Designing a nanobody against a SLAP domain-containing protein

How does a binder cover a surface where aromatic and aliphatic side chains lie among charged and polar ones? Burying the oily groups is rewarding, but polar groups stripped of water need new partners. That is the problem posed by this site on a SLAP domain-containing protein from Bacillaceae. Every structure and binding outcome here is computed, not measured.

Target: MTLLFEEKWDRTIAPRDRQMFQTIYEQNPIEKGRLKFVPVRAAFNHQGCVLASVCILNGTEDWLLQDRLLYYKEKDDVVAKERFTHDLIIPSMTAVPWTFIYHPNSFIQPPSLHNWDISL

Starting nanobody: EVQLVESGGGLVQPGGSLRLSCAASGRTSSIYTMAWFRQAPGQEREFVAGISRSGDSTLYADSVRGRFTNSRDNSKNTLYLQMNSLRAEDTAVYYCAATEQNFFSWEHLYLAIIYWGQGTLVTVSS

The two are predicted to dock like this:
């Protein structure tokens, strides 16, 4: 099991933030057979997009972030869904931080940014 | 919340220099990346320069590389843009921008921005 930062961010991340993700990784064991998105923070940008930062915990086979429909939920309600493609492979038994950006045209209802998660 | 206020814009001749400042106030400890964008009339807002929280990493648009220098003084919560060898095409409103986000693709920096200043006008005219 390991915590892996995407290459560009690994070179530039501040030590304080590295320690923060290390703590999240230590508090959230990777469960074999399970893909989980641990919420870290969410915010709106200037266009009303939701920027949702998570730690992706991959207990499955190598997971390619390509053409993946991901649901942004609040208190079990689907608030947004969007399809993501990135050149990011998350190895088996590996944790990777990432930020998903949901555009307003994907909103089924207005986001509040409370009690949220991301799932398949 | 964070407020960003730009200053230092003005009228300058081609080949001249200006230094822009952006003062950040409020909950500034949450700011990670700061950047400059600019917008000429009738055009989309475009990236100019970005700088990491530590100041160790900077990125410039190709159109300004070698002429502009982005820097940041965290003790003063201030972002600077030194603009040298100015050209007519640099005429634009310059915006200070900031985000609390990390772990996004660099090409998505515009979408990662949460805070914008009101802008300062730079006019390069002979």
């Amino acid at each position: 099991m390991t915590l892996l930062f995407e290459e560009k961010w690994d070179r530039t991340i501040a030590p304080r933030d590295r320690q923060m993700f290390q703590t999240i990784y230590e508090q959230n064991p990777i469960e074999k057979g399970r893909l989980k998105f641990v919420p870290v923070r969410a915010a709106f940008n200037h266009q009303g997009c939701v920027l949702a930062s998570v730690c992706i915990l991959n207990g499955t086979e190598d997971w390619l972030l390509q053409d993946r429909l991901l649901y942004y939920k609040e208190k079990d309600d689907v608030v947004a869904k969007e399809r993501f493609t990135h050149d990011l492979i998350i190895p088996s038994m590996t944790a990777v931080p990432w930020t998903f950006i949901y555009h307003p045209n994907s909103f089924i209802q207005p986001p509040s940014l409370h009690n949220w998660d991301i799932s398949l | 919340e964070v407020q960003l206020v730009e200053s230092g814009g003005g009228l300058v001749q081609p080949g001249g220099s200006l230094r822009l400042s952006c003062a950040a106030s409020g909950r500034t400890s949450s700011i990670y990346t700061m950047a400059w964008f600019r917008q000429a009339p009738g055009q989309e807002r475009e990236f100019v320069a970005g700088i990491s929280r530590s100041g160790d990493s900077t990125l410039y648009a190709d159109s300004v590389r070698g002429r502009f220098t982005n820097s940041r003084d965290n003790s003063k919560n201030t972002l600077y843009l030194q603009m040298n060898s100015l050209r007519a095409e640099d005429t634009a409103v310059y915006y200070c921008a900031a985000t609390e986000q990390n772990f996004f693709s660099w090409e998505h920096l515009y979408l990662a921005i949460i805070y914008w200043g009101q802008g300062t006008l730079v006019t390069v005219s002979s």

Numbering is sequential along each chain and follows no antibody scheme. Each round edits the incumbent, the best nanobody so far.

1. Problem: Binder Phe103, in CDR3, nestles among target Phe5, Trp9, Ile13, Phe21, Pro97 and Trp98, its backbone hydrogen-bonded to Thr99. Does isoleucine in place of Phe103 improve recognition? Solution: No, predicted recognition worsens. No reliable pose emerges; a smaller, branched side chain probably fills this hydrophobic pocket poorly.

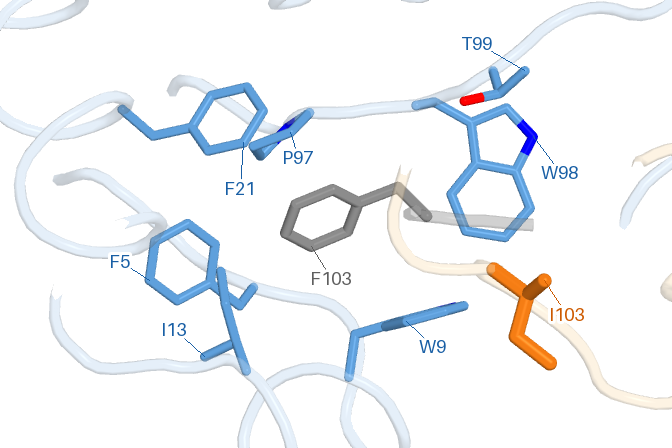
Isoleucine (orange) in place of Phe103 (gray), overlaid on the incumbent's pose, with target residues including Phe5, Trp9 and Trp98 in blue. Here and below, any dashes link polar atoms that lie close in one sampled model; some don't hold up in repeat predictions, and the text doesn't count them.

2. Problem: Binder Ser52, in CDR2, has no lasting contact with the target. Is asparagine in place of Ser52 favourable or unfavourable for binding? Solution: Unfavourable, by prediction. The variant cannot be placed with confidence, and the contacts do not explain why.

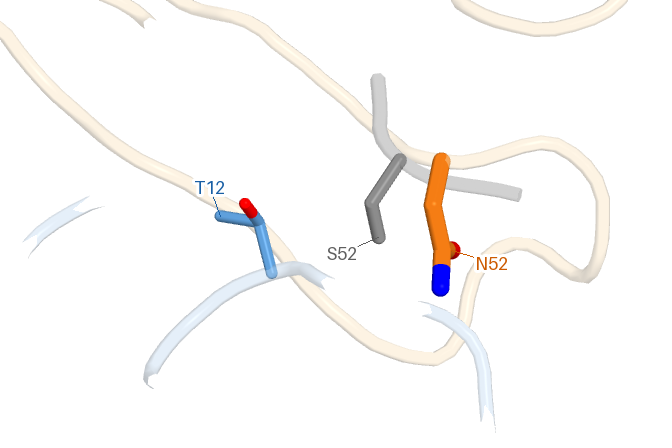
Asparagine in place of Ser52, with target Thr12.

3. Problem: In CDR3, Gln101 lies against target Arg41 and Leu51 and hydrogen-bonds to Ser53, while binder Phe104 holds target Trp9 through packing and a backbone hydrogen bond. Is binding impaired by tryptophan in place of Gln101 with isoleucine in place of Phe104? Solution: Yes, it is predicted to be impaired. The pose is uncertain. Excess bulk at 101 or the missing ring at 104 could be responsible.

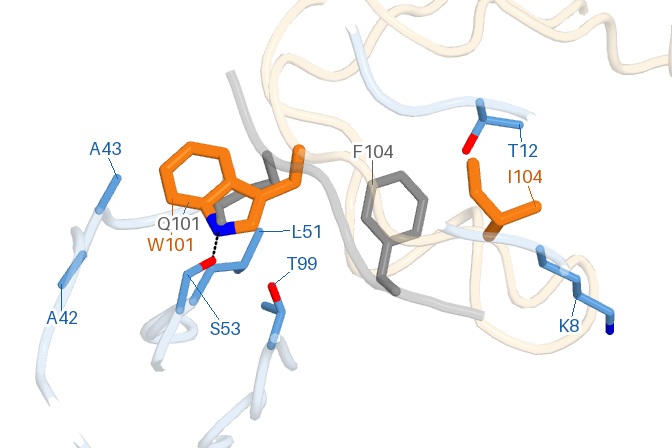
Tryptophan in place of Gln101 and isoleucine in place of Phe104, with target Lys8, Leu51 and Ser53.

4. Problem: Binder Tyr32, in CDR1, rests on target Trp9 and Asp17 and hydrogen-bonds to the backbone of Ala14. Up, down or flat: where does valine in place of Tyr32 send binding? Solution: Down, as computed. No dependable pose results, and valine presumably lacks the reach and the hydroxyl for those contacts.

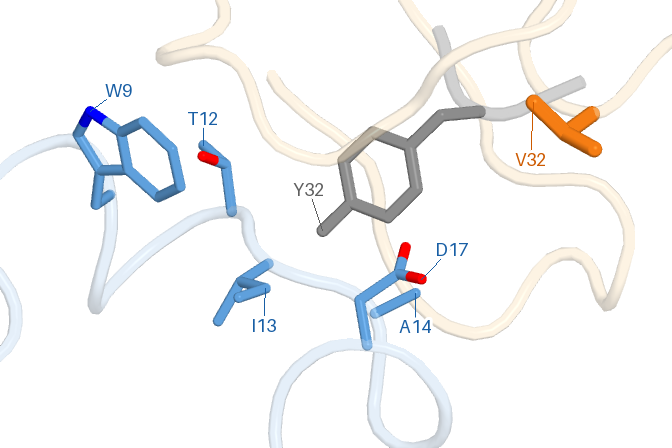
Valine in place of Tyr32, with target Trp9, Ala14 and Asp17.

5. Problem: CDR3 residues Asn102 and Phe104 both touch target Trp9, and their backbones bond to target Thr99 and Trp9 respectively. A quick check on isoleucine in place of Asn102 with histidine in place of Phe104: gain, loss or wash? Solution: A predicted loss. The binding mode is unresolved; either edit may disturb packing around target Trp9.

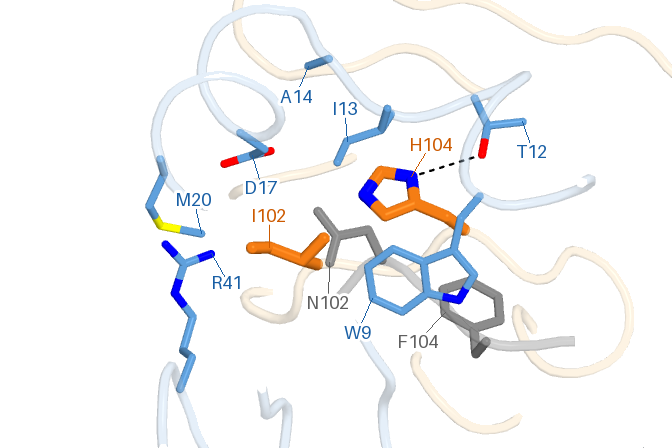
Isoleucine in place of Asn102 and histidine in place of Phe104, with target Trp9, Ile13 and Asp17.

6. Problem: Binder Phe103 occupies the hydrophobic pocket, while Ile114, also in CDR3, grazes target Ala43, Phe44 and Asn45. Can you tell me whether binding gets worse or better with isoleucine in place of Phe103 and threonine in place of Ile114? Solution: Worse, the prediction says. There is no trustworthy pose. The edit at 103 already loses alone, so we learn little about 114.

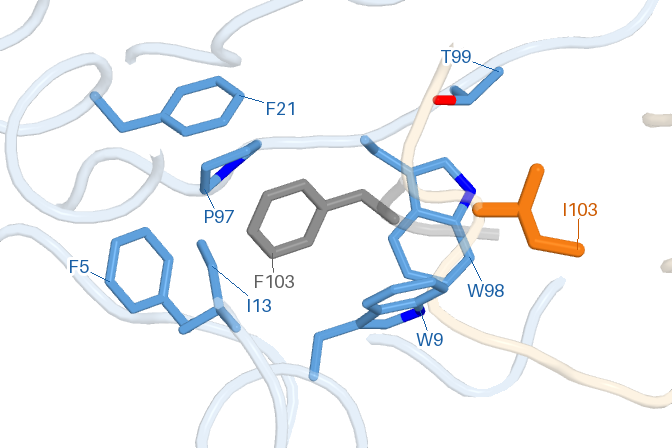
Isoleucine in place of Phe103, overlaid on the incumbent's pose, with target Phe5, Phe21 and Trp98.

7. Problem: Take the same two binder residues, one in the pocket and one in light contact. Does leucine in place of Phe103, with tyrosine in place of Ile114, improve recognition? Solution: No, modelled recognition worsens. Placement is again doubtful. Leucine may be a poor substitute for a flat ring, though the tyrosine could also contribute.

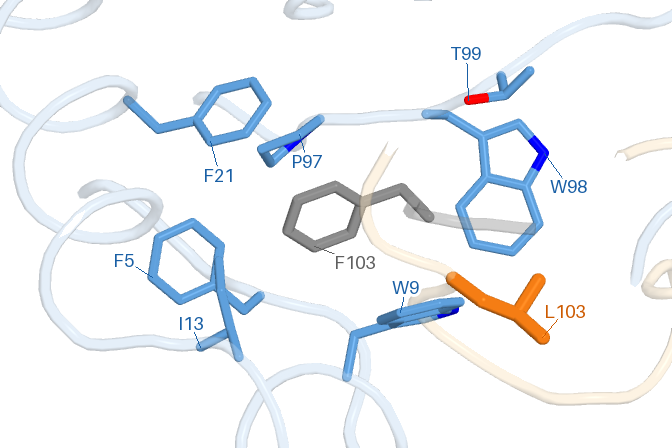
Leucine in place of Phe103, overlaid on the incumbent's pose, with target Trp9, Ile13 and Phe21.

8. Problem: The ring of binder Phe103 has aromatic neighbours in target Phe5, Trp9, Phe21 and Trp98. Is valine in place of Phe103 favourable or unfavourable? Solution: Unfavourable for predicted binding, so the starting design remains the incumbent. No convincing pose appears. With isoleucine and valine each losing alone, the pocket seems to need size and shape as well as oiliness.

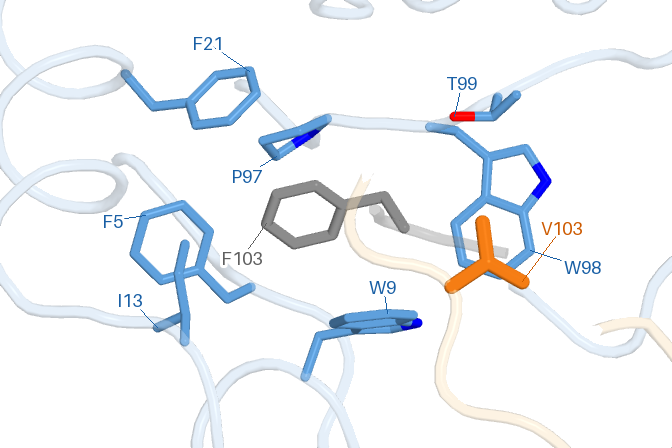
Valine in place of Phe103, overlaid on the incumbent's pose, with target Phe5, Pro97 and Trp98.

9. Problem: In CDR3, Glu100 engages target Arg41 through a salt bridge, packing and a backbone hydrogen bond, while binder His108 brushes target His86 and Ile101. Is binding impaired by aspartate in place of Glu100 with glutamine in place of His108? Solution: Not at all; predicted binding is greatly enhanced, and both edits enter the incumbent. Gln108 settles against target His86 and Ile101, whereas Asp100 only skims Arg41. Binder Thr33 gains packing and a hydrogen bond with target Trp9, binder Ser52 meets target Asp10, and binder Asn102 loses its packing on Trp9. The loops may seat better overall, but neither edit can claim the credit alone.

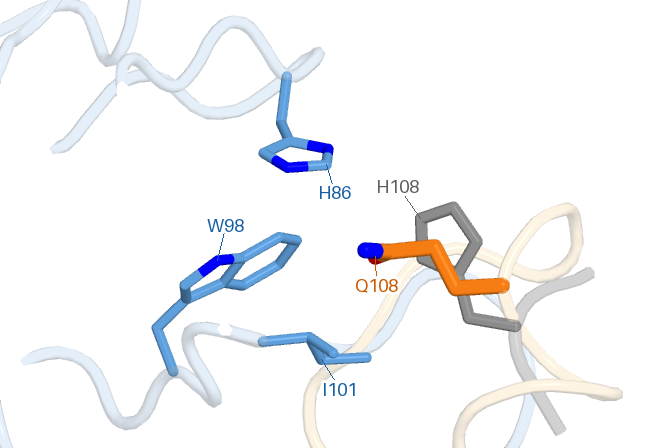
Glutamine in place of His108, with target His86, Trp98 and Ile101.

10. Problem: Binder Asn102 now hydrogen-bonds to the backbone of target Asp10 and, through its own backbone, to Thr99. Up, down or flat: how does phenylalanine in place of Asn102 affect binding? Solution: Down, in the prediction. The ring reaches target Phe21, Val40, Arg41, Ser53, Pro97 and Trp98, and binder Asp100 gains a backbone bond to Arg41. However, binder Phe103 loses its backbone pairing with target Thr99, binder Ile113 its bond to target His46, and binder Leu59 its packing on target Trp9. The ring apparently finds room at the expense of other contacts.

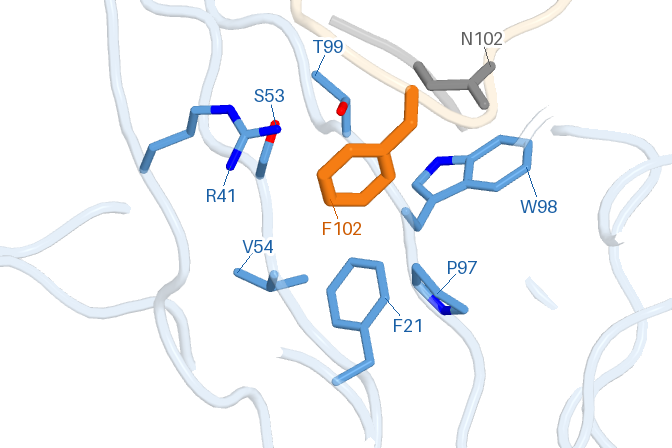
Phenylalanine in place of Asn102, with target Phe21, Arg41 and Trp98.

11. Problem: Binder Gln101 touches target Leu51 and hydrogen-bonds to Ser53. A quick check on phenylalanine in place of Gln101: gain, loss or wash? Solution: A predicted gain, and the edit is kept. The ring spreads across target Arg41, Ala42, Ala43, Leu51, Ser53 and Thr99. Covering this patch probably outweighs losing the Ser53 bond, binder Thr33's packing on target Trp9 and binder Ile113's bond to target His46. The tryptophan of round 3 may be too large, but it comes with another edit and a different background.

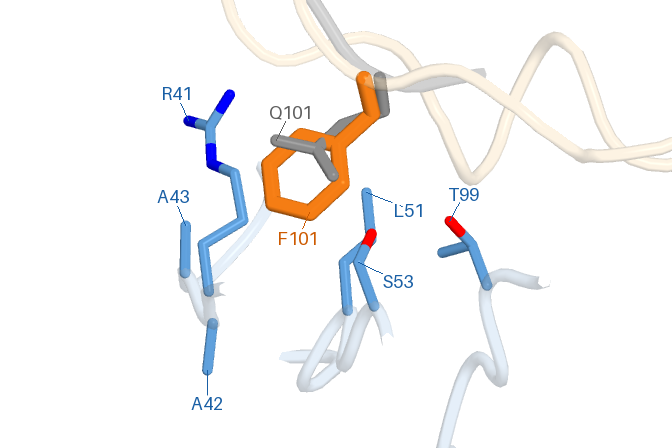
Phenylalanine in place of Gln101, with target Arg41, Ala43 and Leu51.

12. Problem: Binder Ser52 now grazes target Thr12. Leu111, in CDR3, leans on target Ile101 and His103, its backbone bonded to Asn45. Can you tell me whether binding gets worse or better with asparagine in place of Ser52 and aspartate in place of Leu111? Solution: Better, as modelled, and both edits carry forward. Asp111 retains leucine's contacts and adds a hydrogen bond to target His103, while Asn52 only brushes target Arg11 and Thr12. The new bond is a plausible cause, especially as Asn52 alone loses in round 2, but the aspartate is never tested separately.

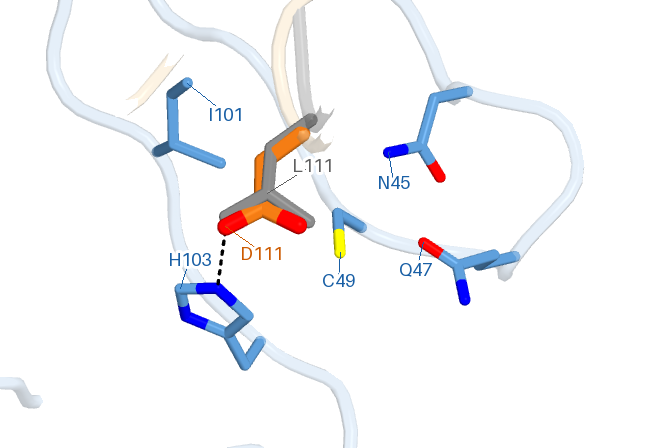
Aspartate in place of Leu111, with target Asn45, Ile101 and His103.

13. Problem: Binder Phe103 still fills its pocket, and Asp111 contacts target Asn45, Ile101 and His103. Does tyrosine in place of Phe103, with glutamate in place of Asp111, improve recognition? Solution: No, predicted recognition worsens. Tyr103 loses packing on target Trp9 and Ile13, and Glu111 lets go of target His103. Binder Tyr32 and Arg53 rearrange their contacts, and binder Asp56 loses its salt bridge to target Arg11. The hydroxyl may suit the oily pocket poorly, or the longer acid may overshoot its partner.

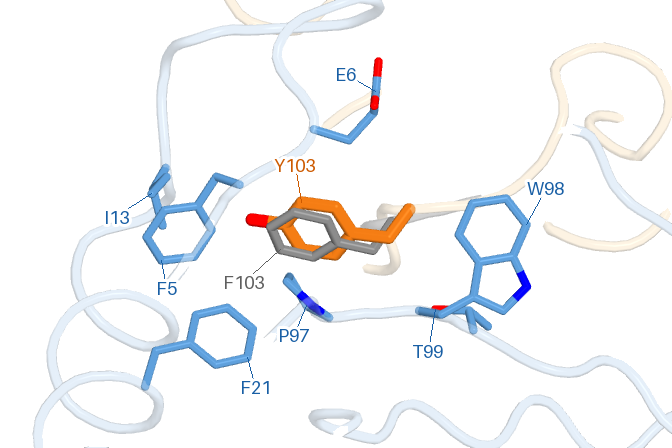
Tyrosine in place of Phe103, with target Phe5, Phe21 and Trp98.

14. Problem: Binder Asp111 hydrogen-bonds to target His103 and Asn45, and its CDR3 neighbour Ile113 lightly touches Asn45. Is asparagine in place of Asp111, with arginine in place of Ile113, favourable or unfavourable? Solution: Strongly unfavourable, by prediction. No reliable pose remains. Both edits make this stretch more positive, which the site may tolerate poorly, although arginine's bulk could also matter.

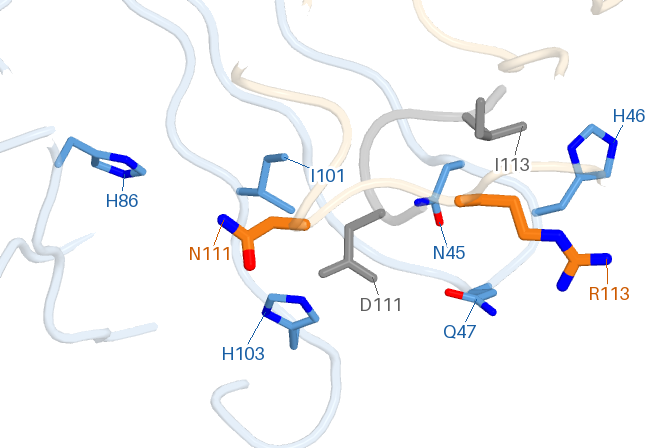
Asparagine in place of Asp111 and arginine in place of Ile113, with target Asn45, His46 and His103.

15. Problem: Binder Thr33, in CDR1, just reaches target Trp9, while binder Asp111 sits against target Ile101 and His103. Is binding impaired by alanine in place of Thr33 with glycine in place of Asp111? Solution: Yes, predicted binding is severely impaired. Ala33 makes no consistent contact, and Gly111 keeps only the backbone bond to target Asn45. Binder Tyr32 loses packing on target Trp9 and Ile13, and binder Arg53 its bond to target Thr12. New contacts from binder Asn102 and Phe103 seem not to compensate, and either truncation could be at fault.

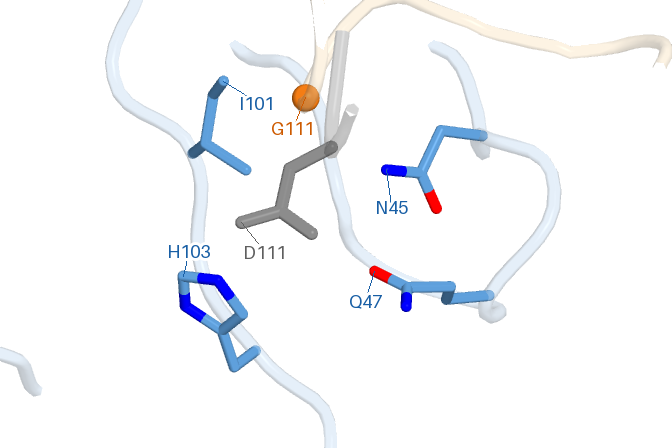
Glycine in place of Asp111, with target Asn45, Ile101 and His103.

The best design is the incumbent from round 12, predicted to bind far better than the start. Its new residues are Asn52, Asp100, Phe101, Gln108 and Asp111.

Final nanobody: EVQLVESGGGLVQPGGSLRLSCAASGRTSSIYTMAWFRQAPGQEREFVAGINRSGDSTLYADSVRGRFTNSRDNSKNTLYLQMNSLRAEDTAVYYCAATDFNFFSWEQLYDAIIYWGQGTLVTVSS

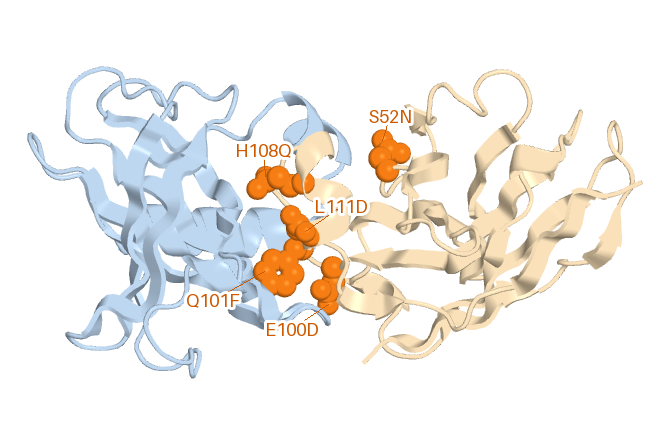
The final complex, with the target pale blue, the binder pale orange and the changed side chains as orange spheres.

What does this target want? The predictions favour an aromatic core in CDR3: Phe103 in the hydrophobic pocket, its backbone paired with target Thr99, and Phe101 over target Ala43 and Leu51. Binder Tyr32, Asn102 and Phe104 gather around target Trp9. Beyond that core, they favour polar side chains: Asp100 by target Arg41, Gln108 against target His86 and Ile101, and Asp111 bonded to target His103, though each is supported only by paired edits.

The predictions disfavour aliphatic residues at binder position 103, valine at 32 and phenylalanine at 102, despite that ring's added contacts. More tentatively, they advise against adding a hydroxyl at 103, replacing Phe104, placing arginine at 113, or lengthening, neutralising or removing the side chain of Asp111.